Interviewer: A cysteine with a histidine nearby marks this site, on a ubiquitin-like protease family profile domain-containing protein from leotiomyceta.

The target sequence is: MPSNKARLYVALYVRGGAAKMPGEEDTYHWALLVGPKSDKADDEEKPATMAPMQMILIRILIGKIEHTDRLAQILQQIPIRQEQQGWNCVLWIKEALSVLQAATNVMGTSVLDWEAVRSAAMSYCQRKRDEHRFDGTTNVDTSRIPTFDLIQGKETIK

The starting minibinder is: MEVRFKGWPLWVSPIDFAEILASFAKKKGDKAEEFLKQLAREVDAEFIKEDDGSFRLIFPDGAEFVYRPGKSHEVVFIDPNGKKVTLTFTVN

In silico complex, binder last:
Amino acid sequence: MPSNKARLYVALYVRGGAAKMPGEEDTYHWALLVGPKSDKADDEEKPATMAPMQMILIRILIGKIEHTDRLAQILQQIPIRQEQQGWNCVLWIKEALSVLQAATNVMGTSVLDWEAVRSAAMSYCQRKRDEHRFDGTTNVDTSRIPTFDLIQGKETIK
Amino acid sequence: MEVRFKGWPLWVSPIDFAEILASFAKKKGDKAEEFLKQLAREVDAEFIKEDDGSFRLIFPDGAEFVYRPGKSHEVVFIDPNGKKVTLTFTVN
């Protein structure tokens, strides 16, 4: 039977400053987001129409969550290292993925390797930029967040 | 910090989230208040319009965001070590 378990996503947001990282990952703000497998949560959870979801450029589905409360506990303990020079949200995500990869009984089927996630996020966001998805010159449904499912290796929402 | 949208959590650094909010509120212009009120309702934050025209959100975990149109903005949070942090910042 198909699982209705929540999914973990990496979400990328617009950032206003110049990138400083060699791979330019900090072109964007990076966050982790829990959501349903589909963006069509009827009546209560219309992710693309909620105020915070309107701020996301793309999301990458990276895994199925087996224990959401345990996930929250783990993520809340990851330090915010703002006093450390060079630290940023990208390094927070890298640390989070490493911790989740080592954790038991939290994630189900998932891709938690930093390089795999980084490559998918950067490539997909660049592809959507090349398609003019974000610049208002194309006729696209702005209530939907472009989504790449890294488990299946394909785009599921344009 | 953890922000819940009708039970769907988002984890993001407090300063990064504040910068995203301020940038988007600035883009909304005259509708920034409406956007921030809607956000507050969706994440169970308290929305307060200050006498000076700024907007304050108080999140369930006690973190705060203050949007000051045309001025520096503010974020307040408790770090993992229990230390209260207050940061001011601007957006383009």

How do they meet?

Designer: The binder's Asp16 rests against that pair, the target's Cys89 and His29, while its second strand pairs with a target strand at Leu32 and Val34. Every structure and outcome here is predicted, with no binding measurements behind it.

Interviewer: Take a candidate binder with glutamine in place of Lys6, a loop residue touching target Glu45, and lysine in place of Leu10, which lies against target Ala31 and Leu33.

Designer: The modelled interaction gets far weaker, and no reliable pose emerges. Burying a charge against nonpolar side chains is a plausible cause, though either swap could contribute.

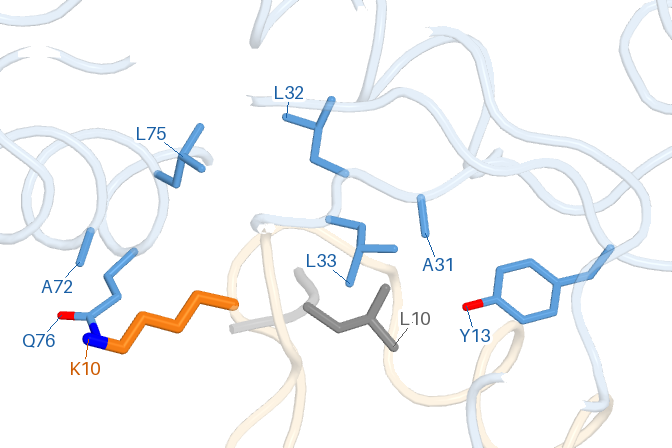
Lysine in place of Leu10, overlaid on the earlier pose near target Ala31 and Leu33, with the old side chain gray, the new orange and target residues blue. Only one of the repeated predictions is pictured each time, with dashes for its possible hydrogen bonds; the text goes by what most predictions agree on, which may be fewer bonds.

Interviewer: What about methionine in place of Val12 and leucine in place of Ser13, on the second strand? The valine touches target Ala31; the serine grazes Ile80 and Gln82.

Designer: Together they are predicted to stabilize the complex greatly, and both carry forward. Met12 reaches target Tyr13 as well as Ala31, and Leu13 nestles among target Ile80, Trp87, Cys89 and Trp92. Filling this hydrophobic pocket probably helps, but the pose also shifts, and neither swap can take sole credit.

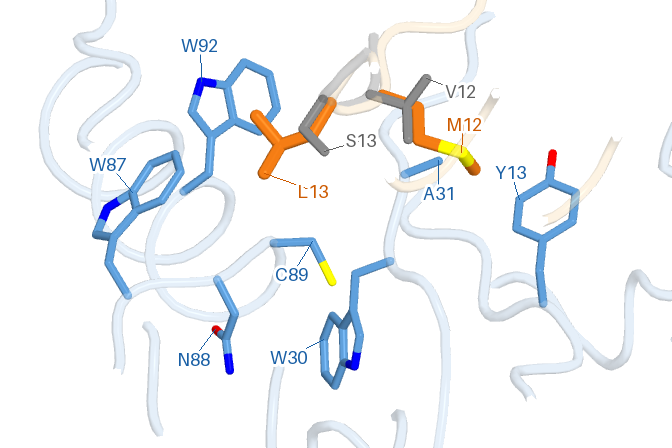
Methionine in place of Val12 and leucine in place of Ser13, with target Tyr13, Trp87 and Trp92.

Interviewer: Next comes glutamine in place of Asp16 and leucine in place of Gln38. The aspartate, in the first helix, hydrogen-bonds to target His29; Gln38, in the second, touches target Met50.

Designer: Against the best design so far, the modelled interaction is much weaker. The binder's placement becomes uncertain, perhaps because the histidine prefers a short, charged partner.

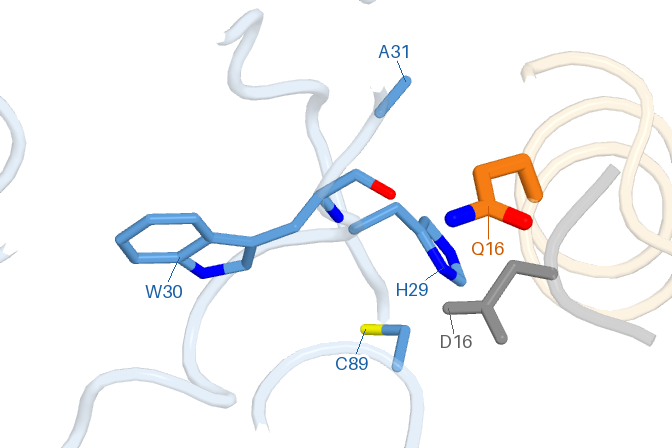
Glutamine in place of Asp16, overlaid on the earlier pose near target His29 and Cys89.

Interviewer: And glutamate in place of Ser23, with valine in place of Glu42? Both are helical; the serine has no lasting contact, and Glu42 brushes target Ala48, Met50 and Ala51.

Designer: That is predicted to destabilize the complex. Glu23 hydrogen-bonds to the backbone of target Gly16, but Val42 finds no steady partner, and binder Trp11 loses packing against target Leu32, Val34 and Leu71. Those losses may outweigh the new bond.

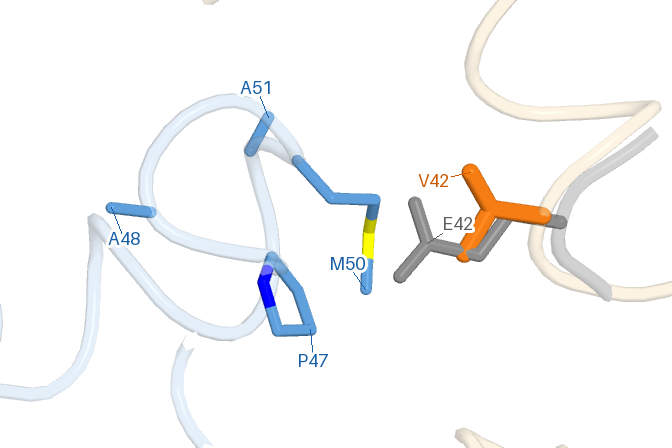
Valine in place of Glu42, with target Met50 and Ala51.

Interviewer: Suppose we have glutamate in place of Leu13, which sits by the target's tryptophans, and methionine in place of Phe35, a second-helix residue now without steady contact.

Designer: A far weaker modelled interaction results, with no dependable pose. A carboxylate would probably be costly to bury in that pocket.

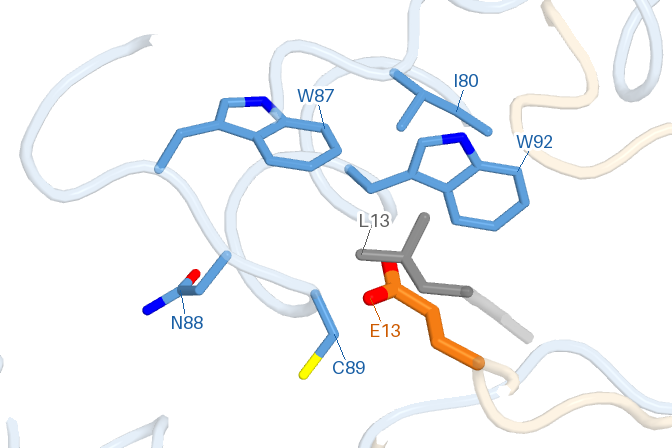
Glutamate in place of Leu13, overlaid on the earlier pose near target Trp87 and Trp92.

Interviewer: What if methionine in place of Phe35 comes with leucine in place of Asp16, the partner of target His29?

Designer: The predicted destabilization is again large, and the pose is unresolved. Leucine cannot hydrogen-bond to the histidine, though the methionine, common to both candidates, may share the blame.

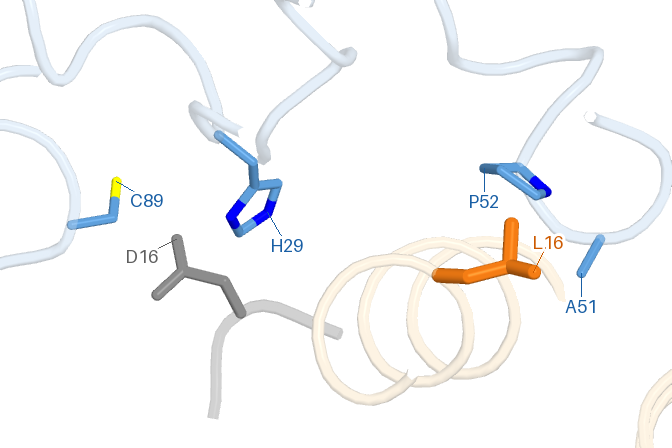
Leucine in place of Asp16, overlaid on the earlier pose near target His29 and Cys89.

Interviewer: Consider leucine in place of Glu19, which touches target His29 from the first helix, and histidine in place of Pro80, a loop residue against target Gln77 and Ile80.

Designer: The modelled interaction weakens sharply. Without a trustworthy pose, I can only suggest that losing an acid near the histidine, or loosening the loop, is costly.

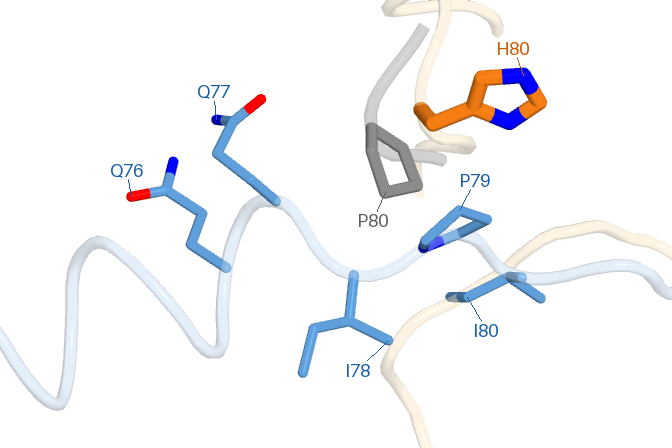
Histidine in place of Pro80, overlaid on the earlier pose near target Gln77 and Ile80.

Interviewer: How about isoleucine in place of Met12, which contacts target Tyr13 and Ala31, and methionine in place of Ile15, which skims target Gln82 from the first helix?

Designer: They are predicted to destabilize the complex severely, leaving no clear placement. Branched isoleucine may fit poorly where flexible methionine lies, but its effect is not isolated.

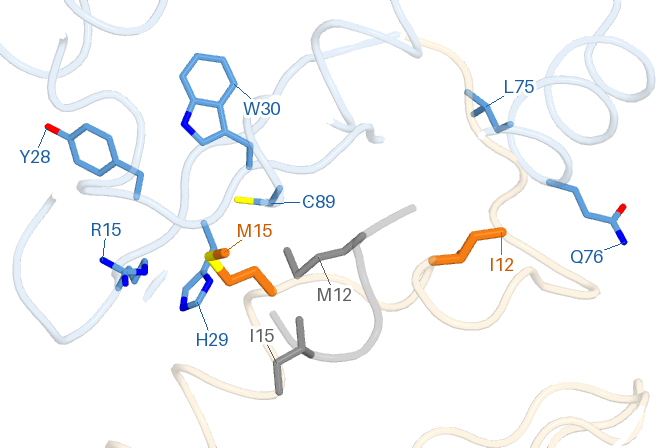
Isoleucine in place of Met12 and methionine in place of Ile15, overlaid on the earlier pose near target His29 and Trp30.

Interviewer: Then arginine in place of Lys6, currently without a steady partner, and tyrosine in place of Glu42, at the edge of target Met50 and Ala51?

Designer: The modelled interaction gets much weaker. Arg6 makes no lasting contact and Tyr42 touches target Thr49, which does not explain so large a drop.

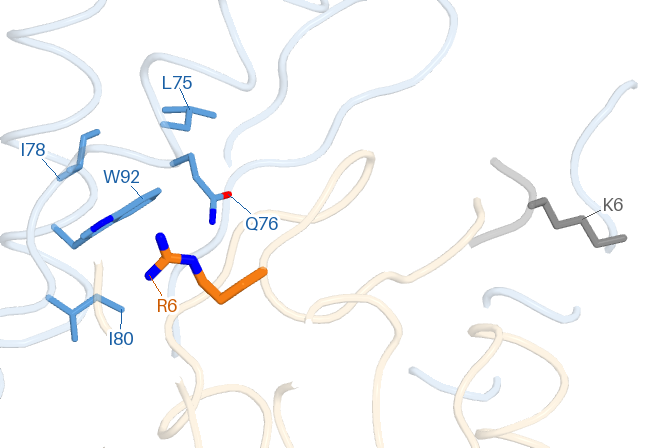
Arginine in place of Lys6, with the old binder overlaid on the new pose and target Leu75, Gln76 and Ile80 drawn.

Interviewer: What of glutamate in place of Asp16, beside target His29 and Cys89, and valine in place of Ile20, which meets target Tyr13, His29 and Met55 from the same helix?

Designer: These are predicted to destabilize the complex greatly, and no convincing pose remains. Both keep their chemical character, so length may matter: one side chain grows and the other shrinks.

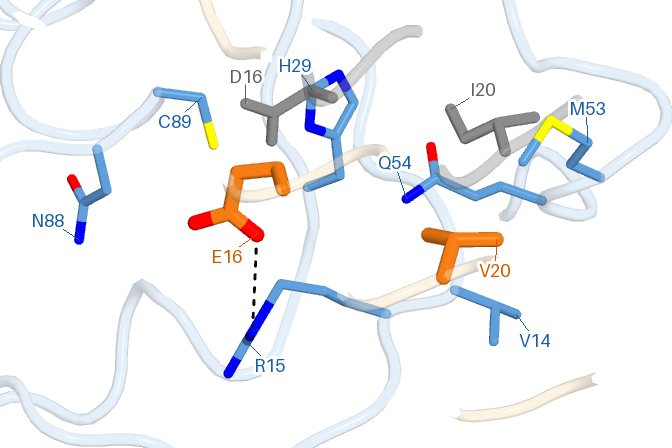
Glutamate in place of Asp16 and valine in place of Ile20, with target His29 and Cys89.

Interviewer: On the pairing strand, take arginine in place of Pro9 and phenylalanine in place of Trp11. The proline touches target Val34; the tryptophan covers target Leu32, Val34, Leu71, Ala72 and Leu75.

Designer: The modelled interaction gets stronger, making this the best design so far, and both swaps stay. The backbone hydrogen bonds persist, Arg9 forms a salt bridge with target Asp69, and Phe11 retains most of the packing. The charge pair may supply the gain, though the smaller ring could also fit better.

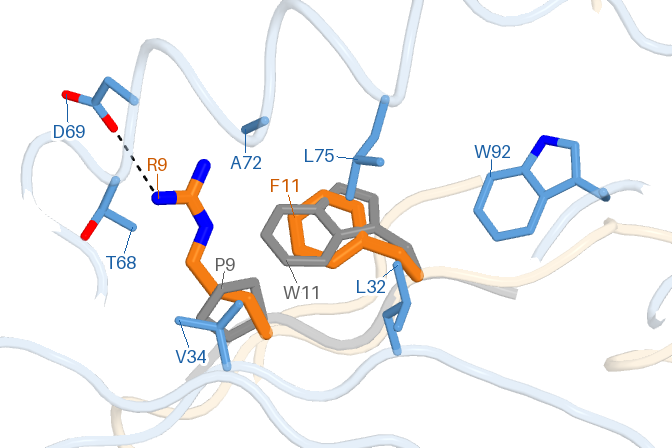
Arginine in place of Pro9 and phenylalanine in place of Trp11, with target Val34, Asp69 and Leu75.

Interviewer: Now leucine in place of Phe11, on that same patch, and isoleucine in place of Pro80, against target Ile80?

Designer: Predicted stability hardly changes, so neither is kept. Leu11 holds its backbone bond but packs only against target Leu32, while the new isoleucine meets target Gln77. An aromatic ring seems dispensable here.

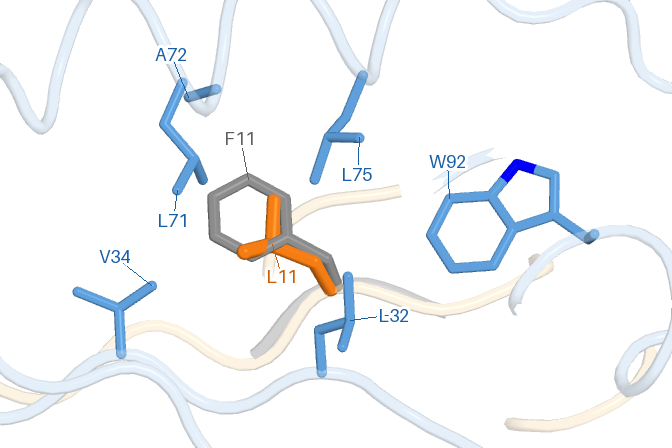
Leucine in place of Phe11, with target Leu32, Val34 and Leu75.

Interviewer: And methionine in place of Asp16 with leucine in place of Ile20, both neighbours of target His29?

Designer: This candidate has a weaker modelled interaction. Both new side chains touch the same target residues as before, but the hydrogen bond to His29 disappears, as does binder Glu19's contact with it. Packing alone probably cannot replace that polar interaction.

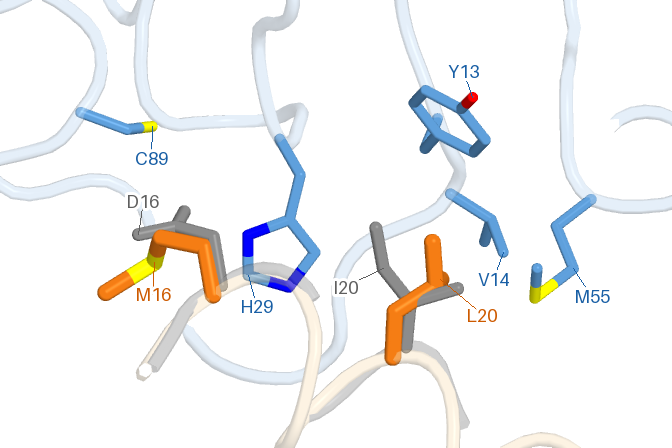
Methionine in place of Asp16 and leucine in place of Ile20, with target Tyr13, His29 and Cys89.

Interviewer: What happens with phenylalanine in place of Glu42 and histidine in place of Phe77? The glutamate now touches target Met50 and hydrogen-bonds to the backbone of Ala51; Phe77, on a binder strand, touches target Ile80.

Designer: The modelled interaction stays about level, and the swaps are dropped. Phe42 lies against target Thr49 and Met50, perhaps offsetting the lost bond, while His77 only grazes target Ile80.

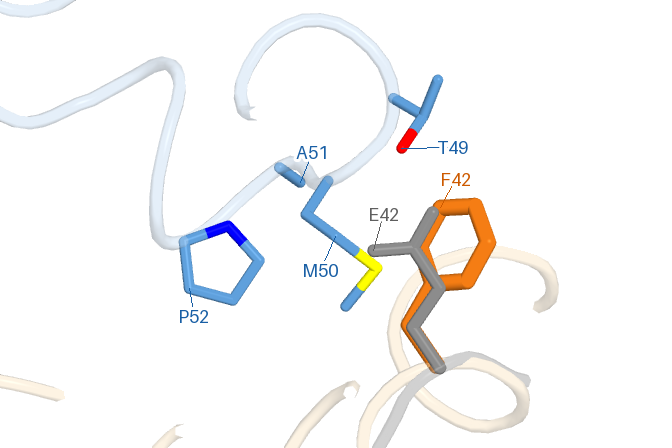
Phenylalanine in place of Glu42, with target Thr49 and Met50.

Interviewer: Take tyrosine in place of Phe5, which meets target Met50, Pro52 and Met53 from the first strand, and asparagine in place of Asp16, at the histidine and cysteine.

Designer: The pair is predicted to destabilize the complex heavily. Tyr5 loses target Pro52, and Asn16 loses Cys89 while still hydrogen-bonding to His29. The aspartate's charge may matter beyond that bond, although the tyrosine's hydroxyl could also be responsible.

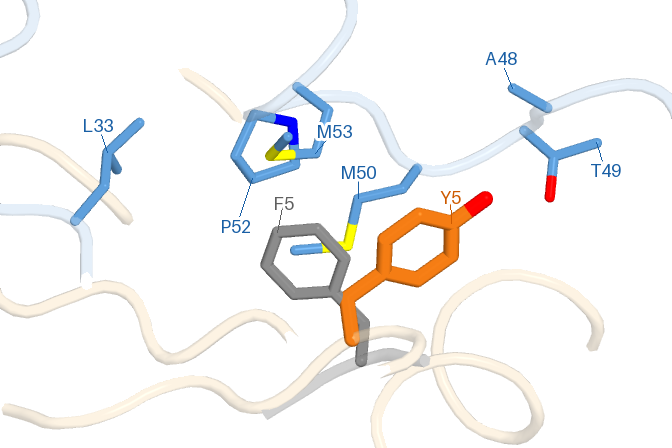
Tyrosine in place of Phe5, with target Met50, Pro52 and Met53.

Interviewer: What about leucine in place of that same Phe5, with phenylalanine in place of Trp8? The tryptophan, on the second strand, spans target Tyr9, Leu33 through Pro36, Met50 and Met53.

Designer: There is little predicted change, and neither carries forward. Leu5 keeps the same partners; Phe8 loses target Tyr9 and Val34 but adds Pro47. Smaller hydrophobic groups apparently cover this surface adequately.

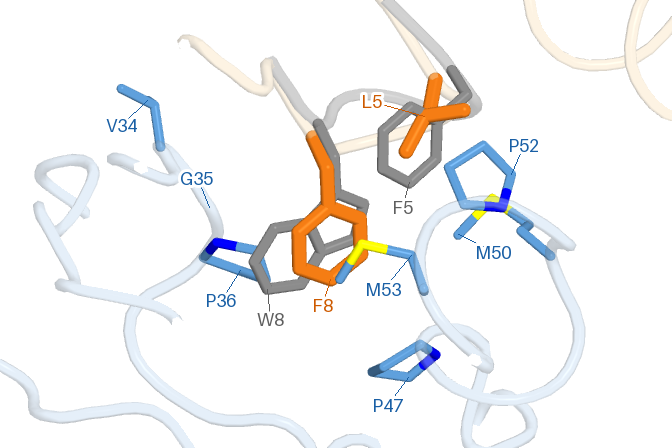
Leucine in place of Phe5 and phenylalanine in place of Trp8, with target Pro36, Met50 and Met53.

Interviewer: And threonine in place of Glu42, bonded to target Ala51, with isoleucine in place of Asn92, which brushes target Gly16 and Gly17 from the binder's tail?

Designer: The modelled interaction is about as strong as before. Thr42 touches target Pro52, and Ile92 only skims Gly17, suggesting that the glutamate's hydrogen bond is not essential.

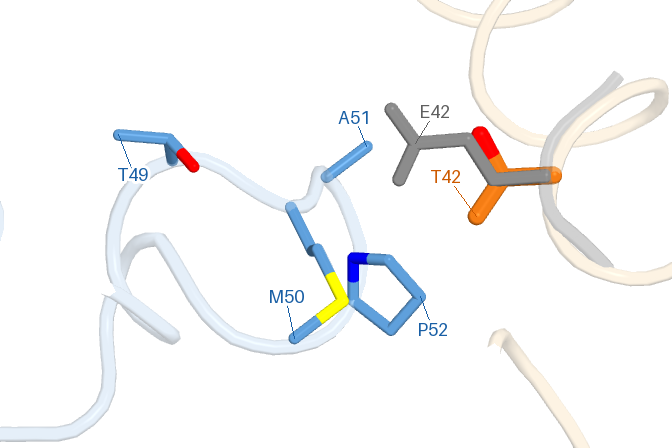
Threonine in place of Glu42, with target Ala51 and Pro52.

Interviewer: Which candidate comes out best overall?

Designer: The one carrying Arg9, Phe11, Met12 and Leu13, whose modelled interaction is far stronger than the starting design's, with a confidently predicted interface.

Its sequence is: MEVRFKGWRLFMLPIDFAEILASFAKKKGDKAEEFLKQLAREVDAEFIKEDDGSFRLIFPDGAEFVYRPGKSHEVVFIDPNGKKVTLTFTVN

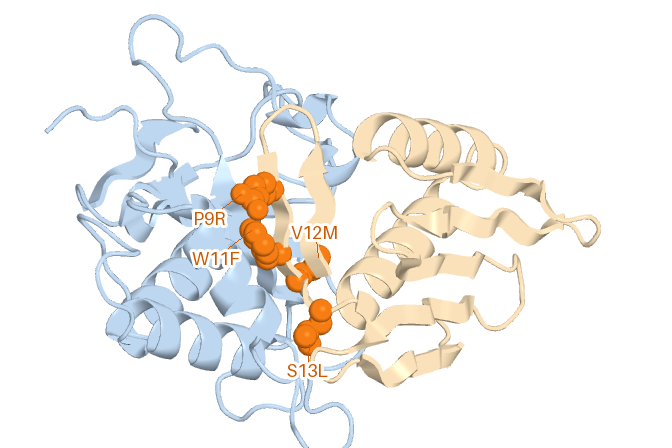
The whole final complex, with the target pale blue, the binder pale orange and side chains that differ from the start as orange spheres.

Interviewer: So what does this target want from a binder?

Designer: The predictions favor a strand that pairs with target Leu32 and Val34 and carries mostly hydrophobic side chains. That means leucine at binder position 13 for the tryptophan pocket, methionine at 12 reaching target Tyr13, and nonpolar groups at 8, 10 and 11, supported by another at 5. Positions 5, 8 and 11 allow some variation in size, and arginine at 9 can pair with target Asp69.

On the first helix, they favor aspartate at 16 against target His29 and Cys89, with binder Glu19 and Ile20 alongside. Every candidate replacing that aspartate has a weaker modelled interaction, so the predictions argue against changing it, and against putting charges at 10 or 13. Because the swaps come in pairs, each of these single-position preferences remains an inference.